The target is a bacterial ABM domain-containing protein.

Target sequence: MPDCCVAGCSCDEFIAANADIDAWLKRQPGFIARRIAGWDDGAIVDMLIWDSAGNARAAMGRLMEELADSPVHDMIDQHTVSWSVAPVRHRIER

Starting minibinder sequence: SLEDLSPEELEELEDRMPGGMTFVYRLRPPEPPPTEESERRARRKRRLRRRAYRALDRAFRAAGVRGARGRDAFIRAVLRAWAAID

Backbone model:
Amino acid sequence: MPDCCVAGCSCDEFIAANADIDAWLKRQPGFIARRIAGWDDGAIVDMLIWDSAGNARAAMGRLMEELADSPVHDMIDQHTVSWSVAPVRHRIER
Amino acid sequence: SLEDLSPEELEELEDRMPGGMTFVYRLRPPEPPPTEESERRARRKRRLRRRAYRALDRAFRAAGVRGARGRDAFIRAVLRAWAAID
């Protein structure tokens, strides 16, 4: 089952399960954008952009409280999670 | 100058800048089709987890942790860490 996650079983289900989280994010003060990148082996980089690091940290606190029961948490191997919030120092767009 | 700022003052300044929040993690692989044995094991696991949840909830209440949603978040984090040991 080497490419199951990429082949649209667990990865497609994961993206679909994020629909309620995406809607919740759009209601949060300061939310700008979310990008989820994934690899064939199930590795994910999930990057969110906020208008301030303060708003990002406040949203994280609310997420832990308000979305604690989301099925997304069970789809993630919790042992592998690392995360950080850092100020954006440089940005360029087409 | 920025060299003279305390850690708290630096945090306040950085809090006003746009923020990048990054998570790095792996998805759980899809489970194989359930067998009778794997279903029995899963039911036992769910029963044990519910019992552990109730015990932790009692302990956090006794320690003065208020707020049902906050307790739930703490308990789920503890159970995740405990599962890592097994």

Every structure and binding effect described here is computed, and none has been measured in a lab.

The first trial makes L27→H/R80→M in the binder. Loop residue L27 rests against target F14 and I44, while R80 only grazes target H79. Per the model, the pair probably impairs recognition of the target. No reliable binding arrangement emerges, possibly because histidine suits that greasy patch poorly. The starting design remains the current lead.

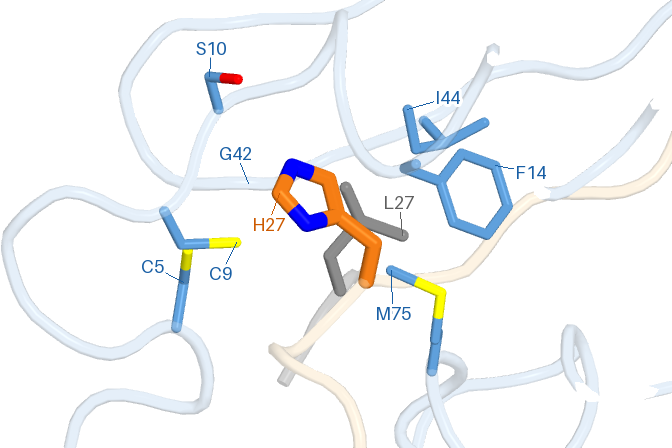
L27→H near target F14 and I44, with the old side chain in gray, the new one in orange and target residues in blue. Each close-up shows one of several predicted models, with close polar atoms joined by dashes; the text goes by what most predictions agree on, which may be fewer bonds.

Next comes D15→A/F23→M/V24→T. Binder D15 forms a salt bridge with target R57, F23 touches target L48, M60 and W83, and V24 pairs backbones with target S82. The computed call: no real difference. The salt bridge and L48 contact go, but all three positions keep their backbone hydrogen bonds, which may explain the tolerance.

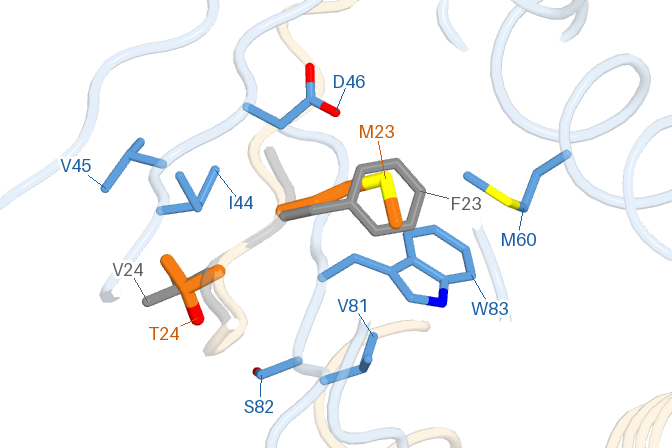
F23→M/V24→T beside target M60, S82 and W83.

F23→H/L27→R puts polar side chains where the binder meets target M60 and W83, and F14 and I44. Here the substitutions lower predicted binding. The model cannot place the binder with confidence, perhaps because burying polar groups against these hydrophobic surfaces is costly.

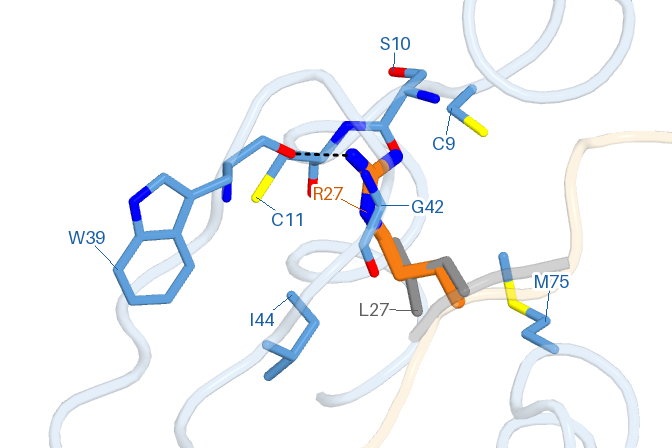
L27→R near target C9, I44 and M75.

In G19→Y/Y25→F/L27→I, binder G19 starts with a backbone bond to target W50. Y25 shares target F14 and I44 with L27 and hydrogen-bonds to target D46. The variant's modelled binding parallels the current lead's. Y19 gains contacts around target A53 and P87, and I27 reaches target C9, possibly offsetting the loss of the D46 bond and of binder D15's polar contacts.

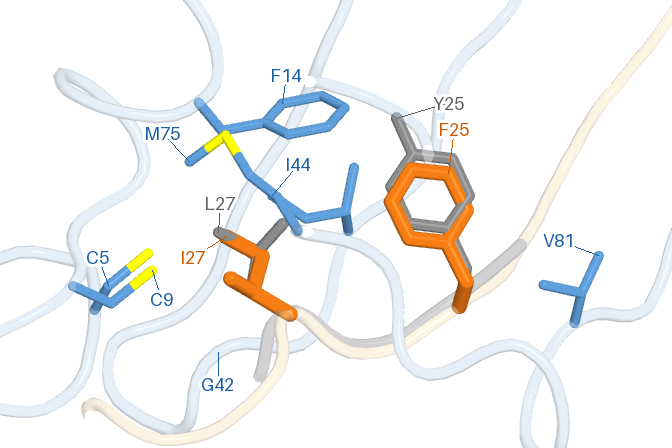
Y25→F/L27→I among target C9, F14, I44 and V81.

R16→M/M17→Y/G20→E changes an arginine that brushes target D51 and S52, a methionine against target P87, and a glycine backbone-bonded to target A86. Incorporating them is not expected to alter affinity. Y17 spreads onto target V88 and R89 and E20 touches target I49, but lost backbone bonds to target A53 may cancel any benefit.

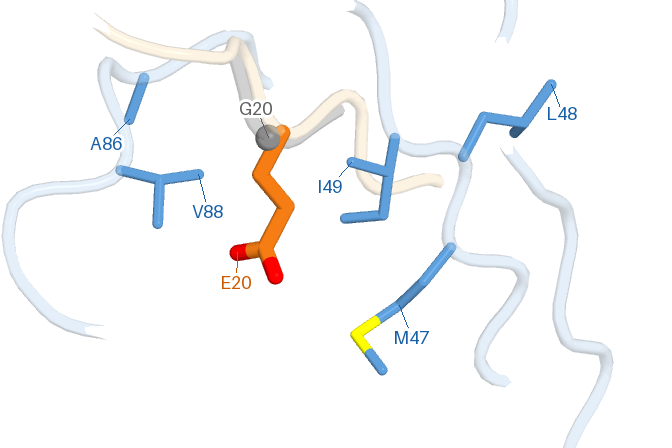
G20→E beside target M47, I49 and A86.

Trial six is G20→L/T22→Q/L79→I. Binder G20 and T22 hold target A86 and S84 through the backbone alone, and L79, in the third helix, has no lasting contact. Per the model, the set probably enhances recognition greatly, and it becomes the current lead.

L20 now covers target M47 and I49, Q22 meets target V45, and I79 nestles against target M64, V81 and W83. In the binder's second helix, R49 and R50 gain salt bridges to target D74 and D69. Added hydrophobic packing around an intact strand is a plausible cause, though no single substitution can take the credit.

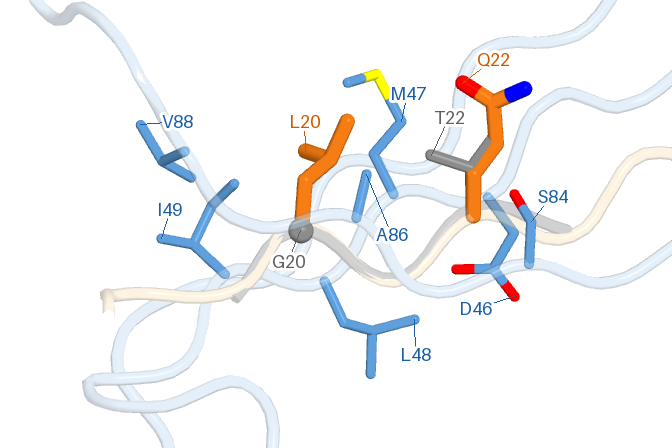
G20→L/T22→Q along target M47, I49, S84 and A86.

M17→I/R49→K alters the binder's contact with target P87 and the arginine that touches target H73 and pairs with D74. The predicted call: much worse. I17 keeps methionine's contacts, but K49 lets go of the target, and binder E14 loses its salt bridge to target R89. Lysine preserves charge, yet may lack the reach and hydrogen-bonding geometry needed here.

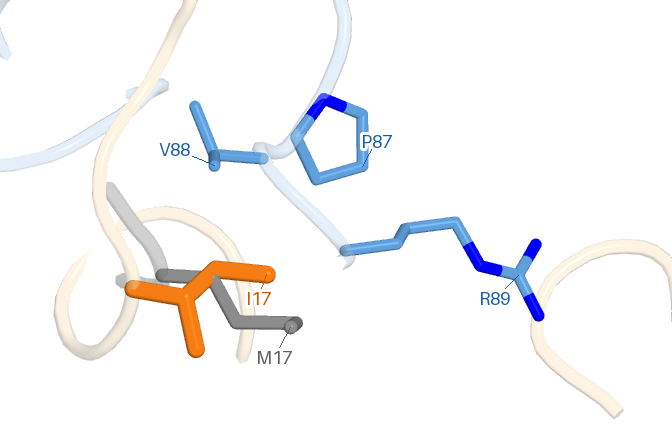
M17→I next to target P87, V88 and R89.

M21→S/F23→R replaces two binder strand residues that both lie against target L48, M60 and W83. Here predicted binding drops sharply, and no dependable complex forms. Shrinking one side chain while pushing a positive charge in beside it probably disrupts this largely hydrophobic region.

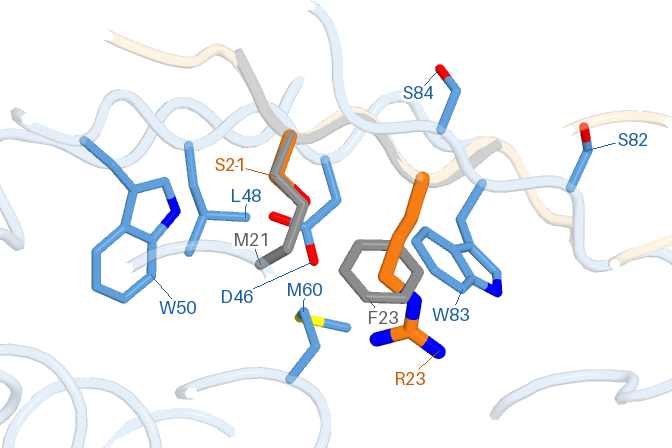
M21→S/F23→R facing target L48, W50, M60 and W83.

D72→I/A83→M moves to the third helix, where D72 forms a salt bridge with target R57 and A83 touches target Q78 and H79. The variant's computed binding roughly matches the current lead's. Both new residues keep their neighbours, so the lost salt bridge and backbone bond to H79 look dispensable.

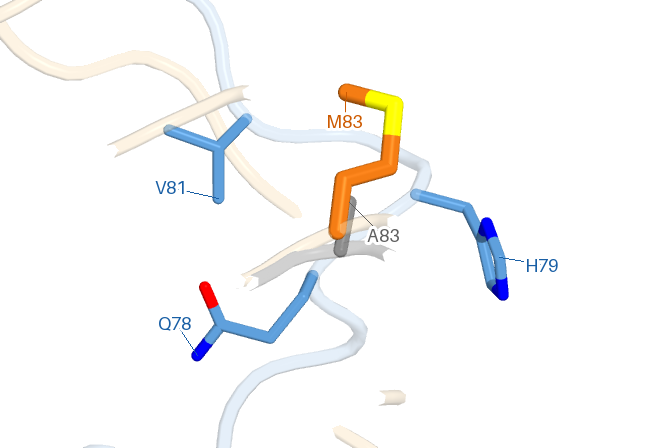
A83→M near target Q78, H79 and V81.

Y25→F/L27→I revisits the binder residues on target F14 and I44, removing the hydroxyl next to target D46. Incorporating the pair is expected to reduce affinity severely, and the model finds no trustworthy placement. Both substitutions were tolerated alongside G19→Y in the starting design. That tyrosine may have compensated, but the backgrounds also differ.

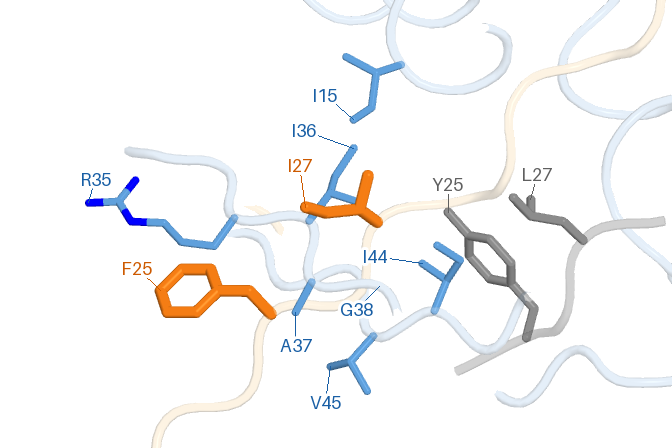
Y25→F/L27→I, with the variant laid onto the earlier design's pose and target I15, I36, I44 and V45 drawn.

In R26→T/L27→Y, the old arginine engages target D41, D77 and T80, and the leucine sits on target F14 and I44. Per the model, recognition probably suffers badly. The binder docks differently: Y27 takes the contacts Y25 had, and T26 bonds to target S82. The strand appears to slip by two residues, perhaps because the new tyrosine competes for the old one's site.

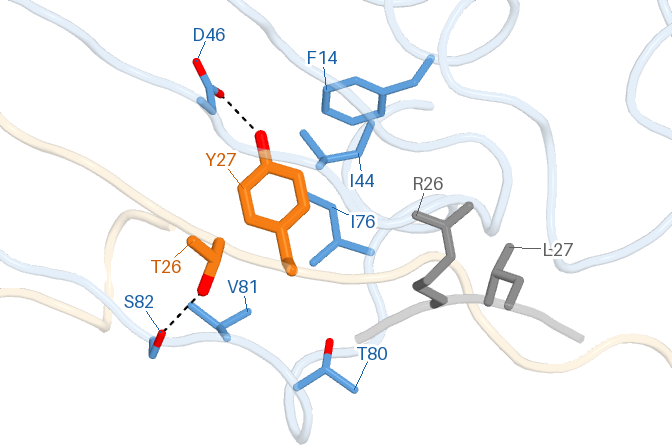
R26→T/L27→Y near target F14, D46 and S82, with the old binder laid onto the new pose.

R28→F/R50→Y swaps out two binder arginines, the first lying along target M75, I76 and D77, the second paired with target D69. The modelled call: far worse. F28 keeps its backbone bond but packs only against I76, Y50 turns to target M64, and binder R49 loses target D74. Aromatic rings seem poor stand-ins for positive charge along this acidic stretch.

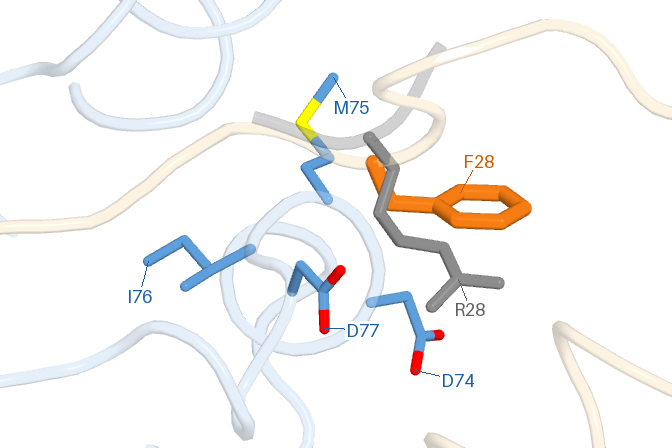
R28→F beside target D74, M75, I76 and D77.

L27→P/V78→I/I79→L changes the leucine on target F14 and I44, plus two helix residues touching target M64. Here computed binding falls steeply. P27 touches target V6 and I44 but loses F14 and the backbone bond to target G42, as might be expected without an amide hydrogen. Neither I78 nor L79 keeps a stable contact, so both regions may contribute.

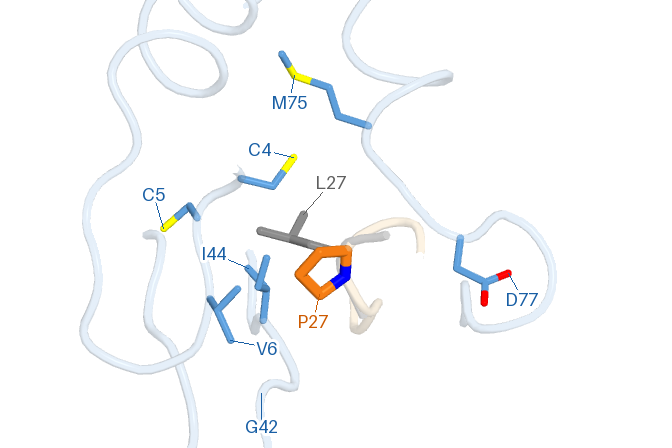
L27→P near target V6, G42 and I44.

In M21→E/A42→R, the methionine is surrounded by target L48, W50, A56, M60, W83 and V85, while the alanine hardly reaches target D74. The variant's predicted binding outperforms the current lead's, and both substitutions are carried forward.

E21 gives up some packing but hydrogen-bonds to target W50 and W83, and R42 settles against target D74. Tryptophan's ring NH can donate a hydrogen bond, which may let glutamate sit in otherwise greasy surroundings. Arginine also adds positive charge near an acid, so either change could drive the gain.

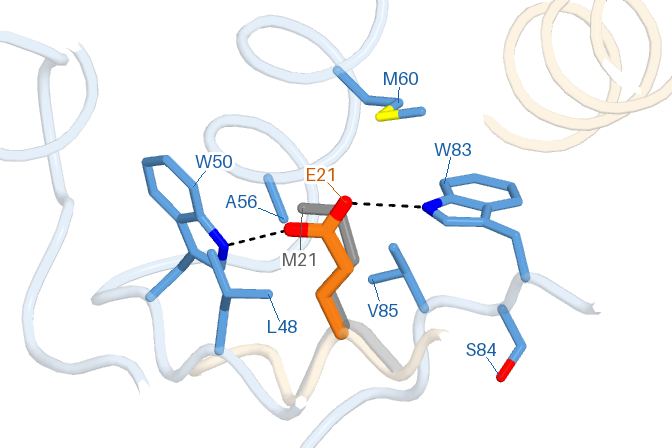
M21→E among target L48, W50, W83 and V85.

D15→S/F23→A/D57→R replaces an aspartate paired with target R57, the ring on target D46, L48, M60 and W83, and an aspartate with no regular partner. Incorporating these should leave predicted affinity about level. S15 and A23 keep only backbone bonds, while the binder's new R57 forms a salt bridge with target E65.

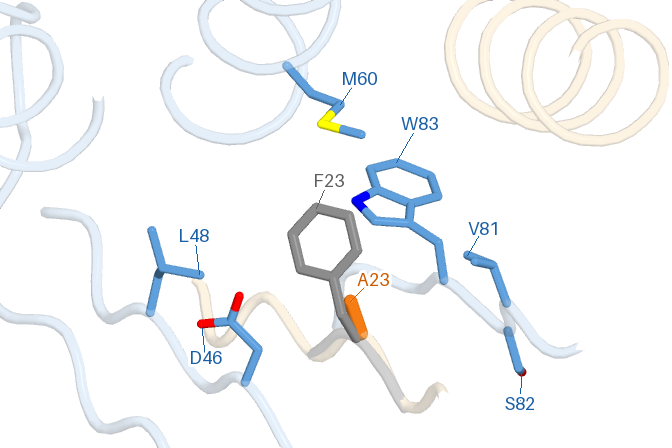
F23→A opposite target D46, L48, M60 and W83.

D15→S/F23→A removes the same side chains from target R57 and the M60 patch, leaving binder D57 alone. Per the model, recognition probably stays intact. The backbone-to-backbone bonds again persist. The previous trial's new salt bridge was therefore apparently not hiding a loss, and neither old side chain seems essential.

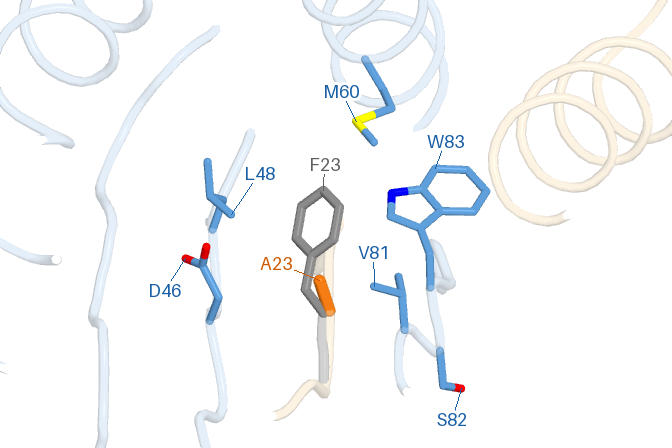
F23→A with target L48, M60, V81 and W83.

F23→L/R46→W/I79→L changes that ring again, along with an arginine on target D69 and D74 and the isoleucine on target M64, V81 and W83. The computed call: much worse. L23 packs only against W83, W46 shifts to target H73 and Q78, L79 disengages, and binder R49 loses its salt bridge. Since alanine was tolerated at 23, the helix substitutions are the likelier cause.

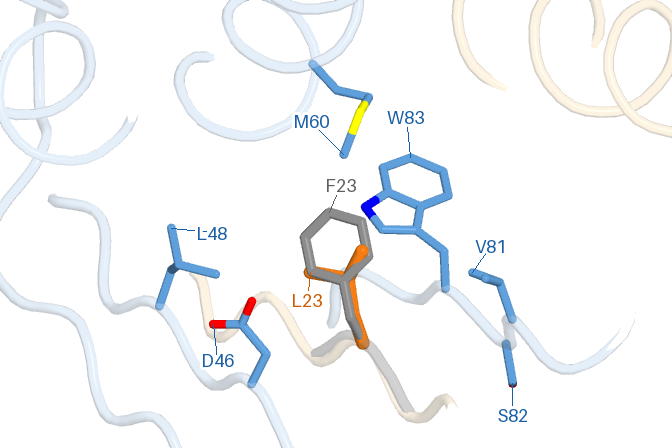
F23→L near target L48, M60 and W83.

In D15→S/Y53→V/A68→P, binder D15 and A68 both contact target R57, while Y53 lies on target M64 and E65 and hydrogen-bonds to target G61. Here modelled binding holds steady. V53 and P68 preserve the packing, which may matter more than the polar contacts given up.

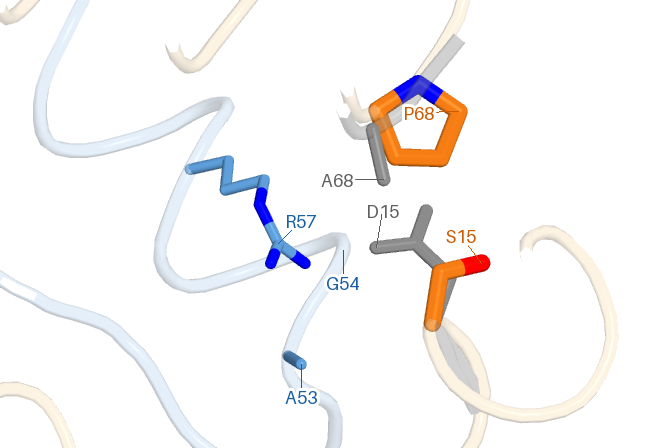
D15→S/A68→P around target A53, G54 and R57.

G19→L/R28→H/R49→L involves the glycine bonded to target W50, the arginine along target M75 and D77, and an arginine paired with target D74. The variant's predicted binding falls far short of the current lead's. L19 adds packing against target A53 and V85, and H28 retains its contacts, but L49 detaches. The missing salt bridge is a plausible cause, although binder E14 and D15 also lose contacts.

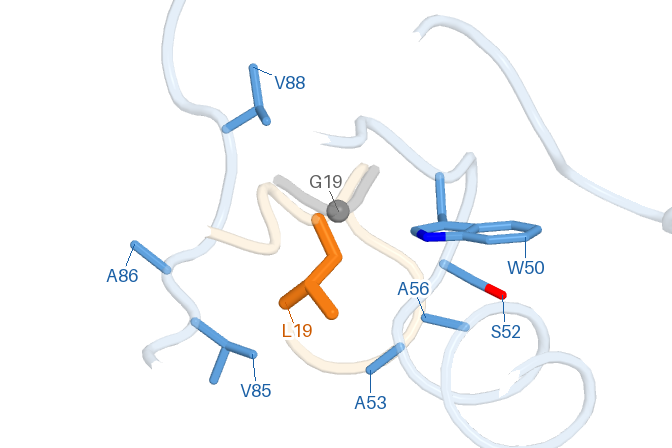
G19→L beside target W50, A53 and V85.

The best design overall carries G20→L/M21→E/T22→Q/A42→R/L79→I and is predicted to bind far better than the start.

Final sequence: SLEDLSPEELEELEDRMPGLEQFVYRLRPPEPPPTEESERRRRRKRRLRRRAYRALDRAFRAAGVRGARGRDAFIRAVIRAWAAID

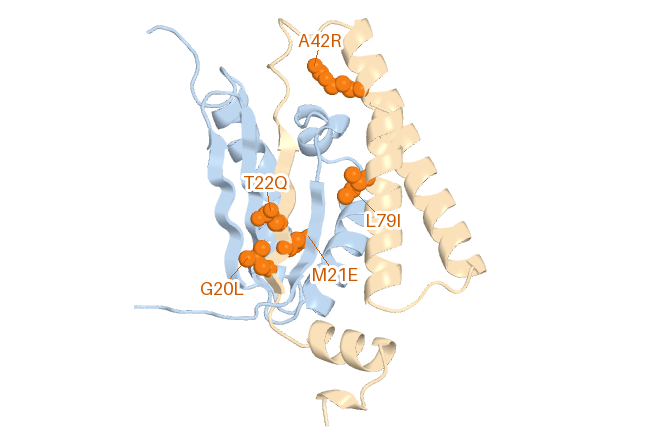
The whole final complex, with the target in pale blue, the binder in pale orange and side chains that differ from the start as orange spheres.

The predictions favor a binder strand, positions 19 to 26, that hydrogen-bonds to target backbone on both sides. Along it, they favor leucine at 20 over target M47 and I49, glutamine at 22 on target V45, and glutamate at 21 bonded to target W50 and W83, though each arrived with other changes. Binder Y25 and L27 are best kept against target F14 and I44.

On the helices, the model prefers arginines at binder 42, 46, 49 and 50, facing target D69 and D74, and isoleucine at 79 against target M64, V81 and W83. Binder positions 15, 53, 68, 72 and 83 look more forgiving, and 23 accepts methionine or alanine.

The changes to avoid, all inferred from combined substitutions, are histidine or arginine at binder 23 or 27, proline or tyrosine at 27, leucine at 79, and anything that breaks the salt bridge between binder R49 and target D74.